The target is an L-selectin-like protein from Haliotis.

Target sequence: MGKRCIKVVTDPLNRNSARDHCKDYSADLITLENQAKIGEIRDFMVANGHGSGNERYWTGASQINGGWLWMNNGMTFSSTSDIWCNGEPSDITEECAAIASPTFPCIFDVVCSGTYKFVCEIQF

Starting minibinder sequence: MSEEIKKKYKLFGELLKEVYKEEVKKNGKEPTSEEELKELKERFKKVLKEHGLEELFKKEYFYMLDN

Co-folded model of the target and the binder:
Amino acid sequence: MGKRCIKVVTDPLNRNSARDHCKDYSADLITLENQAKIGEIRDFMVANGHGSGNERYWTGASQINGGWLWMNNGMTFSSTSDIWCNGEPSDITEECAAIASPTFPCIFDVVCSGTYKFVCEIQF
Amino acid sequence: MSEEIKKKYKLFGELLKEVYKEEVKKNGKEPTSEEELKELKERFKKVLKEHGLEELFKKEYFYMLDN
């Protein structure tokens, strides 16, 4: 577990285009491994003026073969993980996941073609 | 986005990764204390300035997470 540098991008894109944008920085979409990291993300986003309104942000989560993983490192995580918002994931056909809100950054599953803001992460 | 801008973004990310690797190699460990992280952040700022990328840093805010 190493240090990381994050950037919040406020120009909305679909998930794959958002990932391509992060790759332009030699980064990838953010991973949300545990509640401690989620807390740091919340604190950063709120301190920097994110969190007014219903703003959603792409993550690097992807559903593949019925399971969830982080695209950046291939690590799998459970559909019952505590990082999901209550009642999520709600639709087996939704293969992407986004942060629900900067002030309450649990994730929820969505169709990948939607357009959202996103968070890039440089992992050292 | 233009190819010139893409090159700047790529250089930005690669410079930060390289500076981090050099600090770990120099010190024999990852930075963990507040003092070590402050020194690393100052080194990042210096290297970005030397490569003319400080404007990108101001415009596209990056934050160091300890996780």
């Amino acid at each position: 577990m190493g240090k990381r540098c994050i950037k919040v991008v406020t120009d909305p894109l679909n998930r794959n285009s958002a990932r391509d944008h992060c790759k332009d920085y030699s980064a990838d979409l953010i991973t949300l491994e545990n509640q401690a990291k989620i807390g740091e993300i919340r604190d950063f986003m709120v301190a920097n003026g994110h969190g007014s309104g219903n703003e959603r942000y792409w993550t690097g989560a992807s559903q593949i073969n019925g399971g969830w993983l982080w695209m950046n490192n291939g690590m799998t995580f459970s559909s019952t993980s505590d990082i999901w918002c209550n009642g999520e994931p709600s639709d087996i056909t939704e293969e992407c996941a986004a942060i629900a809100s900067p002030t309450f950054p649990c994730i929820f599953d969505v169709v990948c073609s939607g357009t959202y803001k996103f968070v890039c992460e440089i992992q050292f | 986005m233009s190819e010139e801008i893409k090159k700047k973004y790529k250089l930005f990310g690669e410079l930060l990764k390289e500076v981090y690797k050099e600090e770990v190699k120099k010190n024999g460990k990852e930075p963990t204390s507040e003092e070590e992280l402050k020194e690393l952040k100052e080194r990042f700022k210096k290297v970005l300035k030397e490569h003319g990328l400080e404007e990108l840093f101001k415009k596209e805010y990056f934050y160091m997470l300890d996780n």

All structures and binding outcomes here are computed, and none is measured.

Mutant 1 changes the binder's L to E at position 16, in helix 1, and F to Y at position 62, in a loop. The starting design, the current lead for now, has no settled placement on the target, so its residues have no contacts to report. The pair is predicted to impair binding. The mutant is equally unsettled, leaving no contacts to explain why.

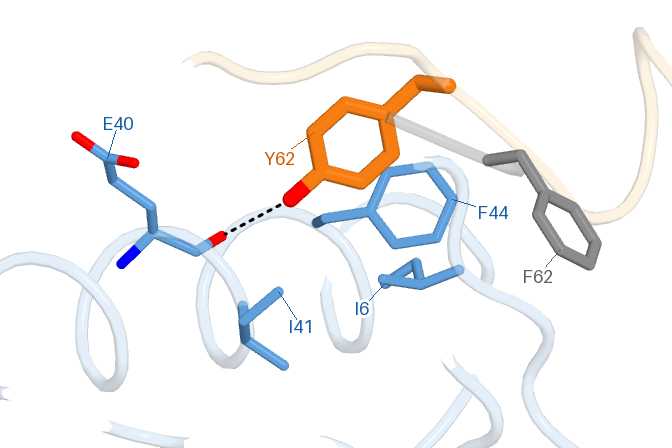
F to Y at position 62 near target I6 and F44, with the old binder laid onto the new pose (old side chain gray, new orange, target residues blue). Throughout, dashed lines are the polar contacts of just the one model drawn; the text counts only contacts that most of the models share.

Mutant 2 replaces three tyrosines, none with a known partner: Y to L at position 20 (helix 1), Y to A at 61 (loop) and Y to V at 63 (strand). Computed binding goes down. Aromatic surface is lost, but without a reliable complex the cause is unclear.

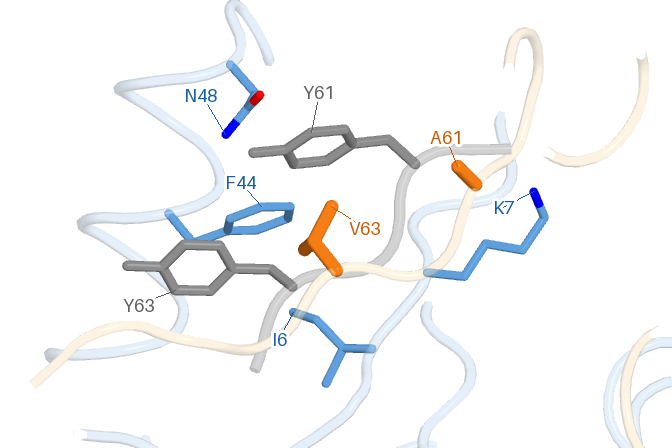
Y to V at position 63 and Y to A at 61, with target I6, K7 and F44.

Mutant 3 combines E to T at position 14, in helix 1, with F to M at 62. Predicted binding stays about level. T14 grazes target S26 and M62 brushes target R4, C5 and I6, apparently too lightly to matter.

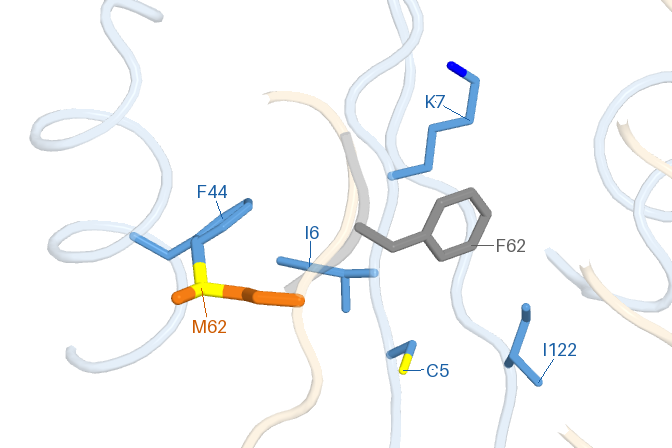
F to M at position 62, with target C5, I6 and K7.

Mutant 4 carries K to L at position 6 and E to Q at 14, both in helix 1, plus L to F at 65 in the strand. The model finds it about as likely to bind as the current lead. It still has no definite docking site.

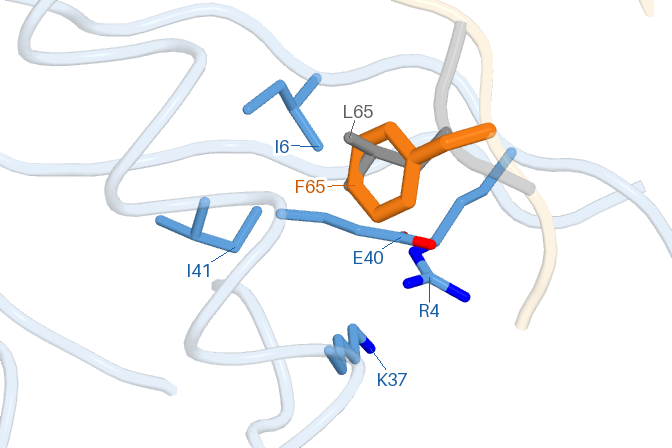
L to F at position 65, with target R4, I6 and I41.

Mutant 5 changes F to M at position 62, L to I at 65 and N to L at 67, the binder's last residue. Computed binding hardly moves. M62 nevertheless rests on target C5, I6 and K7, while I65 forms a backbone hydrogen bond with target R4 and meets I6 and I41. L67 skims target M1, G2 and E40. Reaching this target strand seems insufficient by itself.

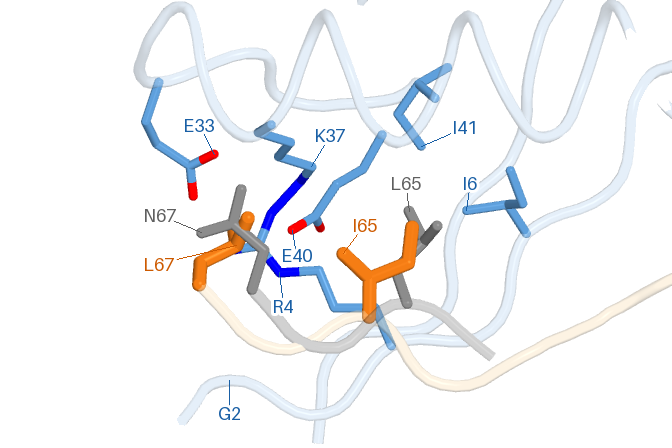
L to I at position 65 and N to L at 67, with target R4, I6 and I41.

Mutant 6 alters neighbors in the strand, Y to V at position 63 and M to F at 64. It is predicted to bind much as before, and no dependable interface appears.

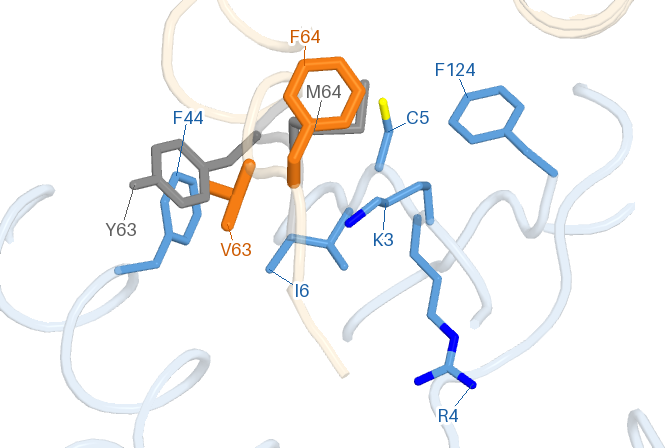
Y to V at position 63 and M to F at 64, with target C5, I6, F44 and F124.

Mutant 7 has Y to V at position 9 and G to Y at 13, in helix 1, and Y to D at 63. It is predicted to bind more weakly. Its placement remains uncertain, so contacts offer no explanation.

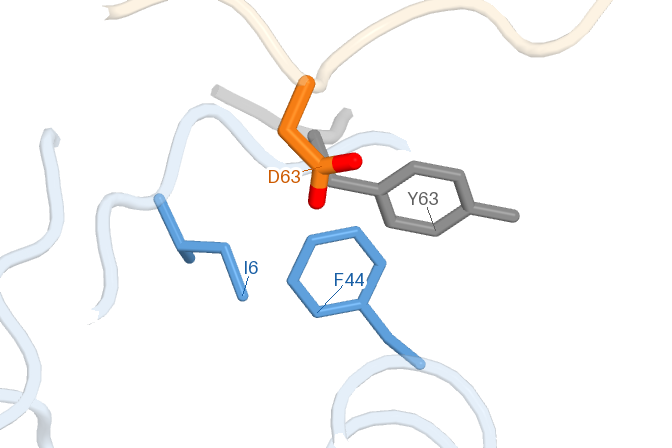
Y to D at position 63, with target I6 and F44.

Mutant 8 changes Y to K at position 9 and Y to K at 61, again from residues without defined contacts. Computed binding goes up sharply, and this becomes the current lead. K9 lies against target D24 and Y25 and hydrogen bonds to Y25, while K61 only brushes target I6 and K7. Lysine's long, positively charged side chain plausibly suits an aromatic ring beside an acid, though neither change is tested alone.

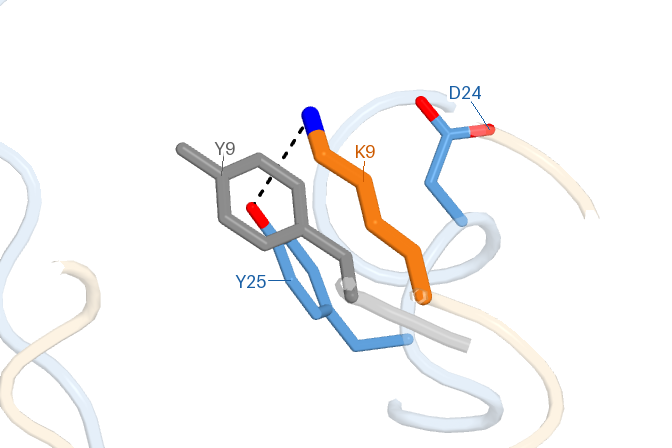
Y to K at position 9, with target D24 and Y25.

Mutant 9 has F to M at position 44 (helix 2), E to D at 60 (helix 3) and Y to N at 63. In the current lead, binder F44 leans on target F124, and E60 forms a salt bridge with target K7 and a hydrogen bond with Y25. Y63 pairs its backbone with target I6 and touches target F44. The mutant is less likely to bind, by the model. M44 and N63 retain their partners, and D60 holds target Y25 but loses the salt bridge. Aspartate, one carbon shorter, may not reach K7.

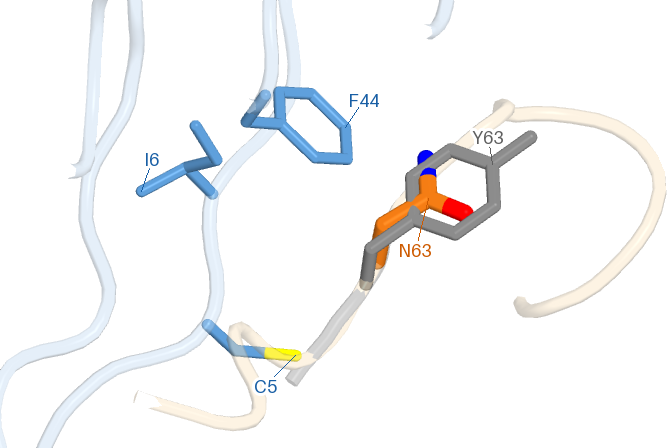
Y to N at position 63, with target C5, I6 and F44.

Mutant 10 changes Y to N at position 63, M to L at 64 and D to V at 66. Y63 meets target I6 and F44, M64 sits on target C5, and D66, just past the strand, grazes target K3 and E40. The set is predicted to improve binding and joins both lysines in the current lead. N63 adds a hydrogen bond to the backbone of target I6, and L64 stays on C5. V66 pairs its backbone with target R4 and nestles against R4, I6 and F44. Valine favors strands and suits nonpolar neighbors, so it may firm up the pairing. N63 also appears in mutant 9, so it does not guarantee a gain.

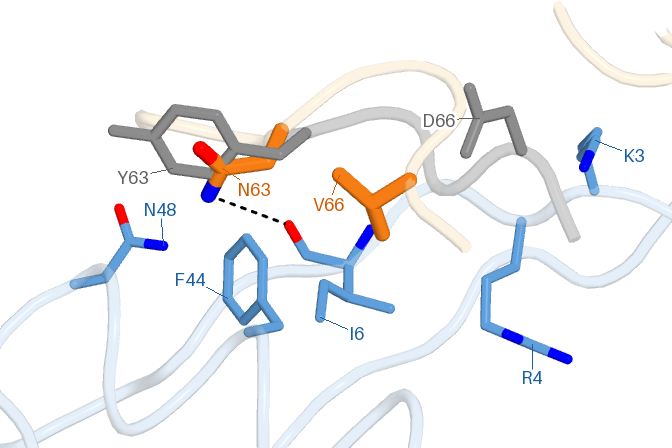
Y to N at position 63 and D to V at 66, with target R4, I6 and F44.

Mutant 11 combines K to D at position 9, P to G at 31 (loop) and N to H at 63. K9 lies on target D24 and Y25, P31 just reaches target K3, and N63 bonds to target I6. Computed binding drops steeply. D9 keeps target Y25 but leaves D24, G31 gains a backbone hydrogen bond to target K3, and H63 keeps the strand pairing without the extra bond. Repulsion between D9 and target D24 is a plausible cause, and glycine may also loosen the loop.

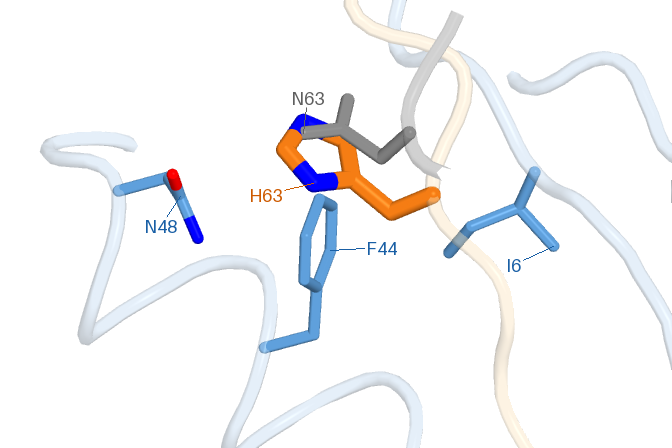
N to H at position 63, with target I6 and F44.

Mutant 12 has F to M at position 12 (helix 1), L to I at 37 (helix 2) and F to M at 62. F12 touches target I122, L37 touches target K3, and F62 spans target C5, I6, K7, Y25 and I122. The mutant is predicted to bind more tightly, and all three changes enter the current lead. M12 turns to target Y25, I37 eases off K3, and M62 retains C5, K7 and Y25. Elsewhere, binder K10, K17 and Y20 gain contacts with target K23, S26 and K3, respectively, while K9 leaves target D24. Flexible methionines may let helix 1 settle differently, although M62 brought no gain in mutants 3 and 5.

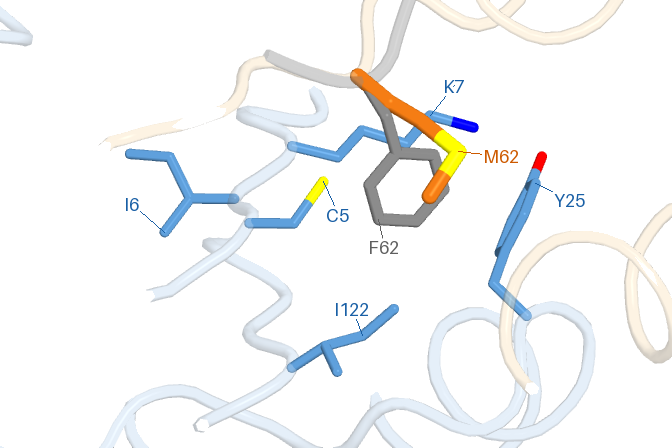
F to M at position 62, with target C5, K7 and Y25.

Mutant 13 changes G to L at position 13, E to D at 14 and L to W at 65. G13 lies close to target Y25, S26 and I122, and E14 hydrogen bonds to S26. L65 pairs with target R4 and fits against I6 and F44. By the model, binding becomes far less likely. The complex loses its defined arrangement, perhaps because leucine and tryptophan crowd two snug sites, or because D14 falls short of target S26.

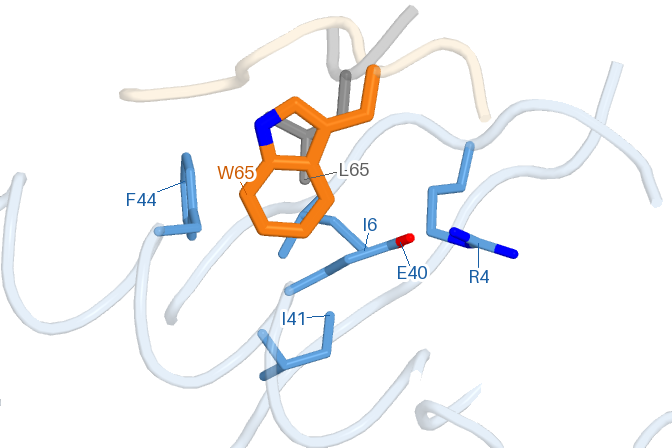
L to W at position 65, with target R4, I6 and F44.

Mutant 14 has E to K at position 3 and L to M at 11, helix 1 sites with no lasting target contact. Predicted binding is essentially unchanged, and the current lead stays. Neither new residue engages the target, which probably explains why even a charge reversal is tolerated.

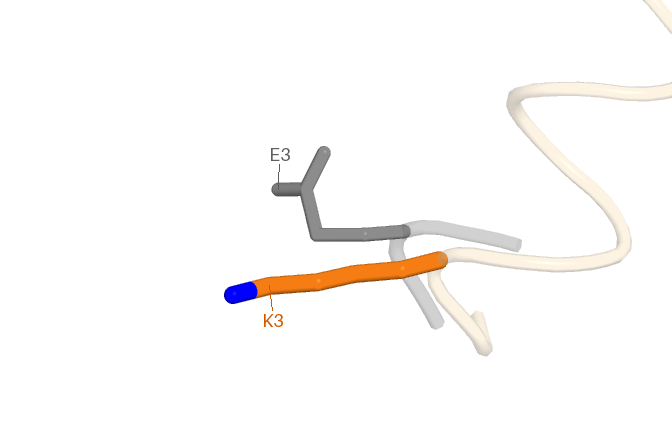
E to K at position 3, with no target residue close enough to draw.

Mutant 15 changes K to L at position 6, G to M at 13 and K to W at 17. Binder K6 grazes target D24, and G13 faces target Y25, S26 and I122. K17 hydrogen bonds to the backbone of target S26 and lies along I122. The changes are predicted to impair binding severely. No reliable placement survives. Every mutant enlarging G13 fares worse, suggesting little room there, though each carries other changes too.

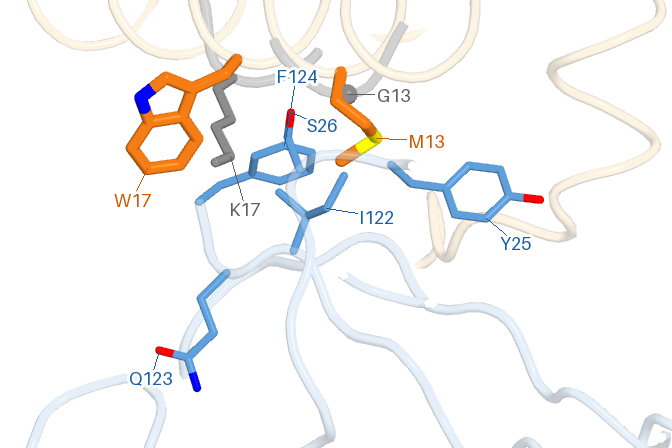
K to W at position 17 and G to M at 13, laid onto the earlier design's pose, with target Y25, S26 and I122.

Mutant 16 replaces three leucines: L to I at position 16, L to F at 64 and L to M at 65. L16 touches target F124, L64 touches target C5 and F124, and L65 meets target R4, I6 and F44. It is predicted to bind far more weakly. Yet those contacts persist, with I16 adding target I122 and M65 adding target E40 and I41. Binder V66 does lose target F124, but the contacts do not explain so large a fall.

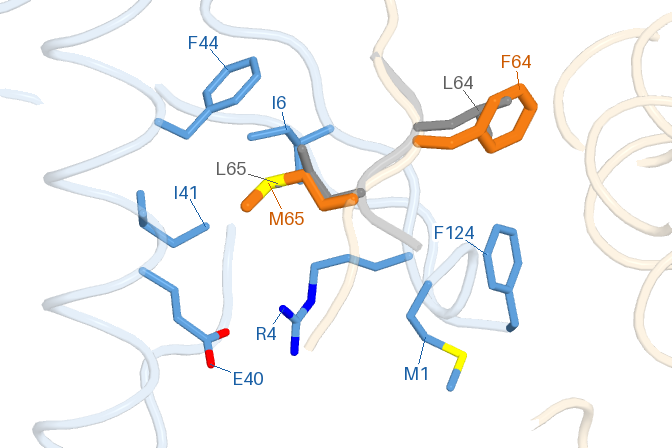
L to M at position 65 and L to F at 64, with target R4, I6, F44 and F124.

Mutant 17 carries M to F at position 12, P to Q at 31 and I to Y at 37. M12 rests on target Y25, P31 touches target K3 and bonds to it through the backbone, and I37 brushes K3. Computed binding goes down heavily, and the binder no longer docks consistently. Earlier leads accommodate F12, so suspicion falls more on losing the rigid proline or adding a bulky tyrosine near target K3.

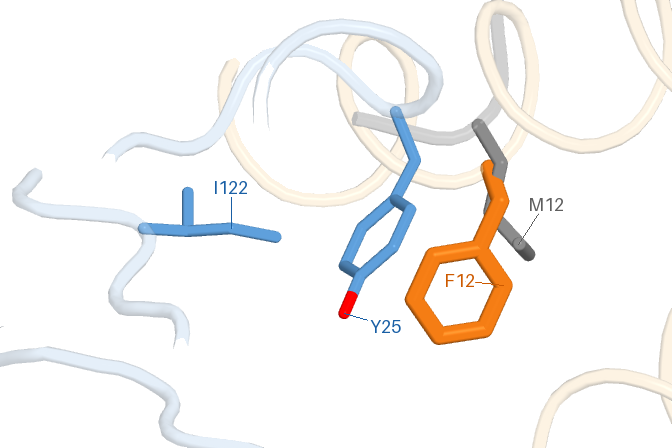
M to F at position 12, with target Y25 and I122.

The best design overall is mutant 12, which includes the changes from mutants 8 and 10. It has a confidently modelled interface and is predicted to bind far more tightly than the start.

Final sequence: MSEEIKKKKKLMGELLKEVYKEEVKKNGKEPTSEEEIKELKERFKKVLKEHGLEELFKKEKMNLLVN

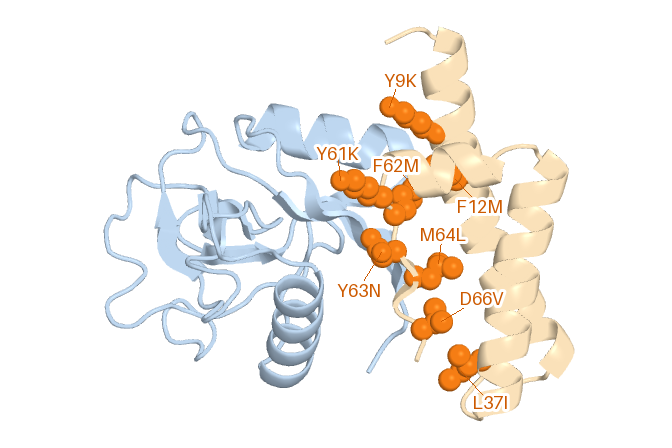
The final complex, with the target pale blue, the binder pale orange and side chains that differ from the start as orange spheres.

The predictions favor a binder that pairs a short strand with the target's R4 to I6 stretch, through the backbones of N63 and L65. Medium-sized nonpolar side chains surround this pairing: binder M62 and L64 on target C5, L65 on target I6 and F44, and V66 on target K3 and F124. Binder L16, Y20 and F44 also cover target F124.

Along target K23 to S26, the model prefers long side chains: K9 and M12 on Y25, and hydrogen bonds from K10, E14 and K17. Binder E60 supplies an acid long enough to reach target K7, and P31 sits against target K3.

Changes come in groups, so the cautions are inferences. The predictions argue against enlarging G13, placing an acid at binder position 9, shortening E60, replacing P31, or putting larger side chains at 64 and 65 once the strand is paired.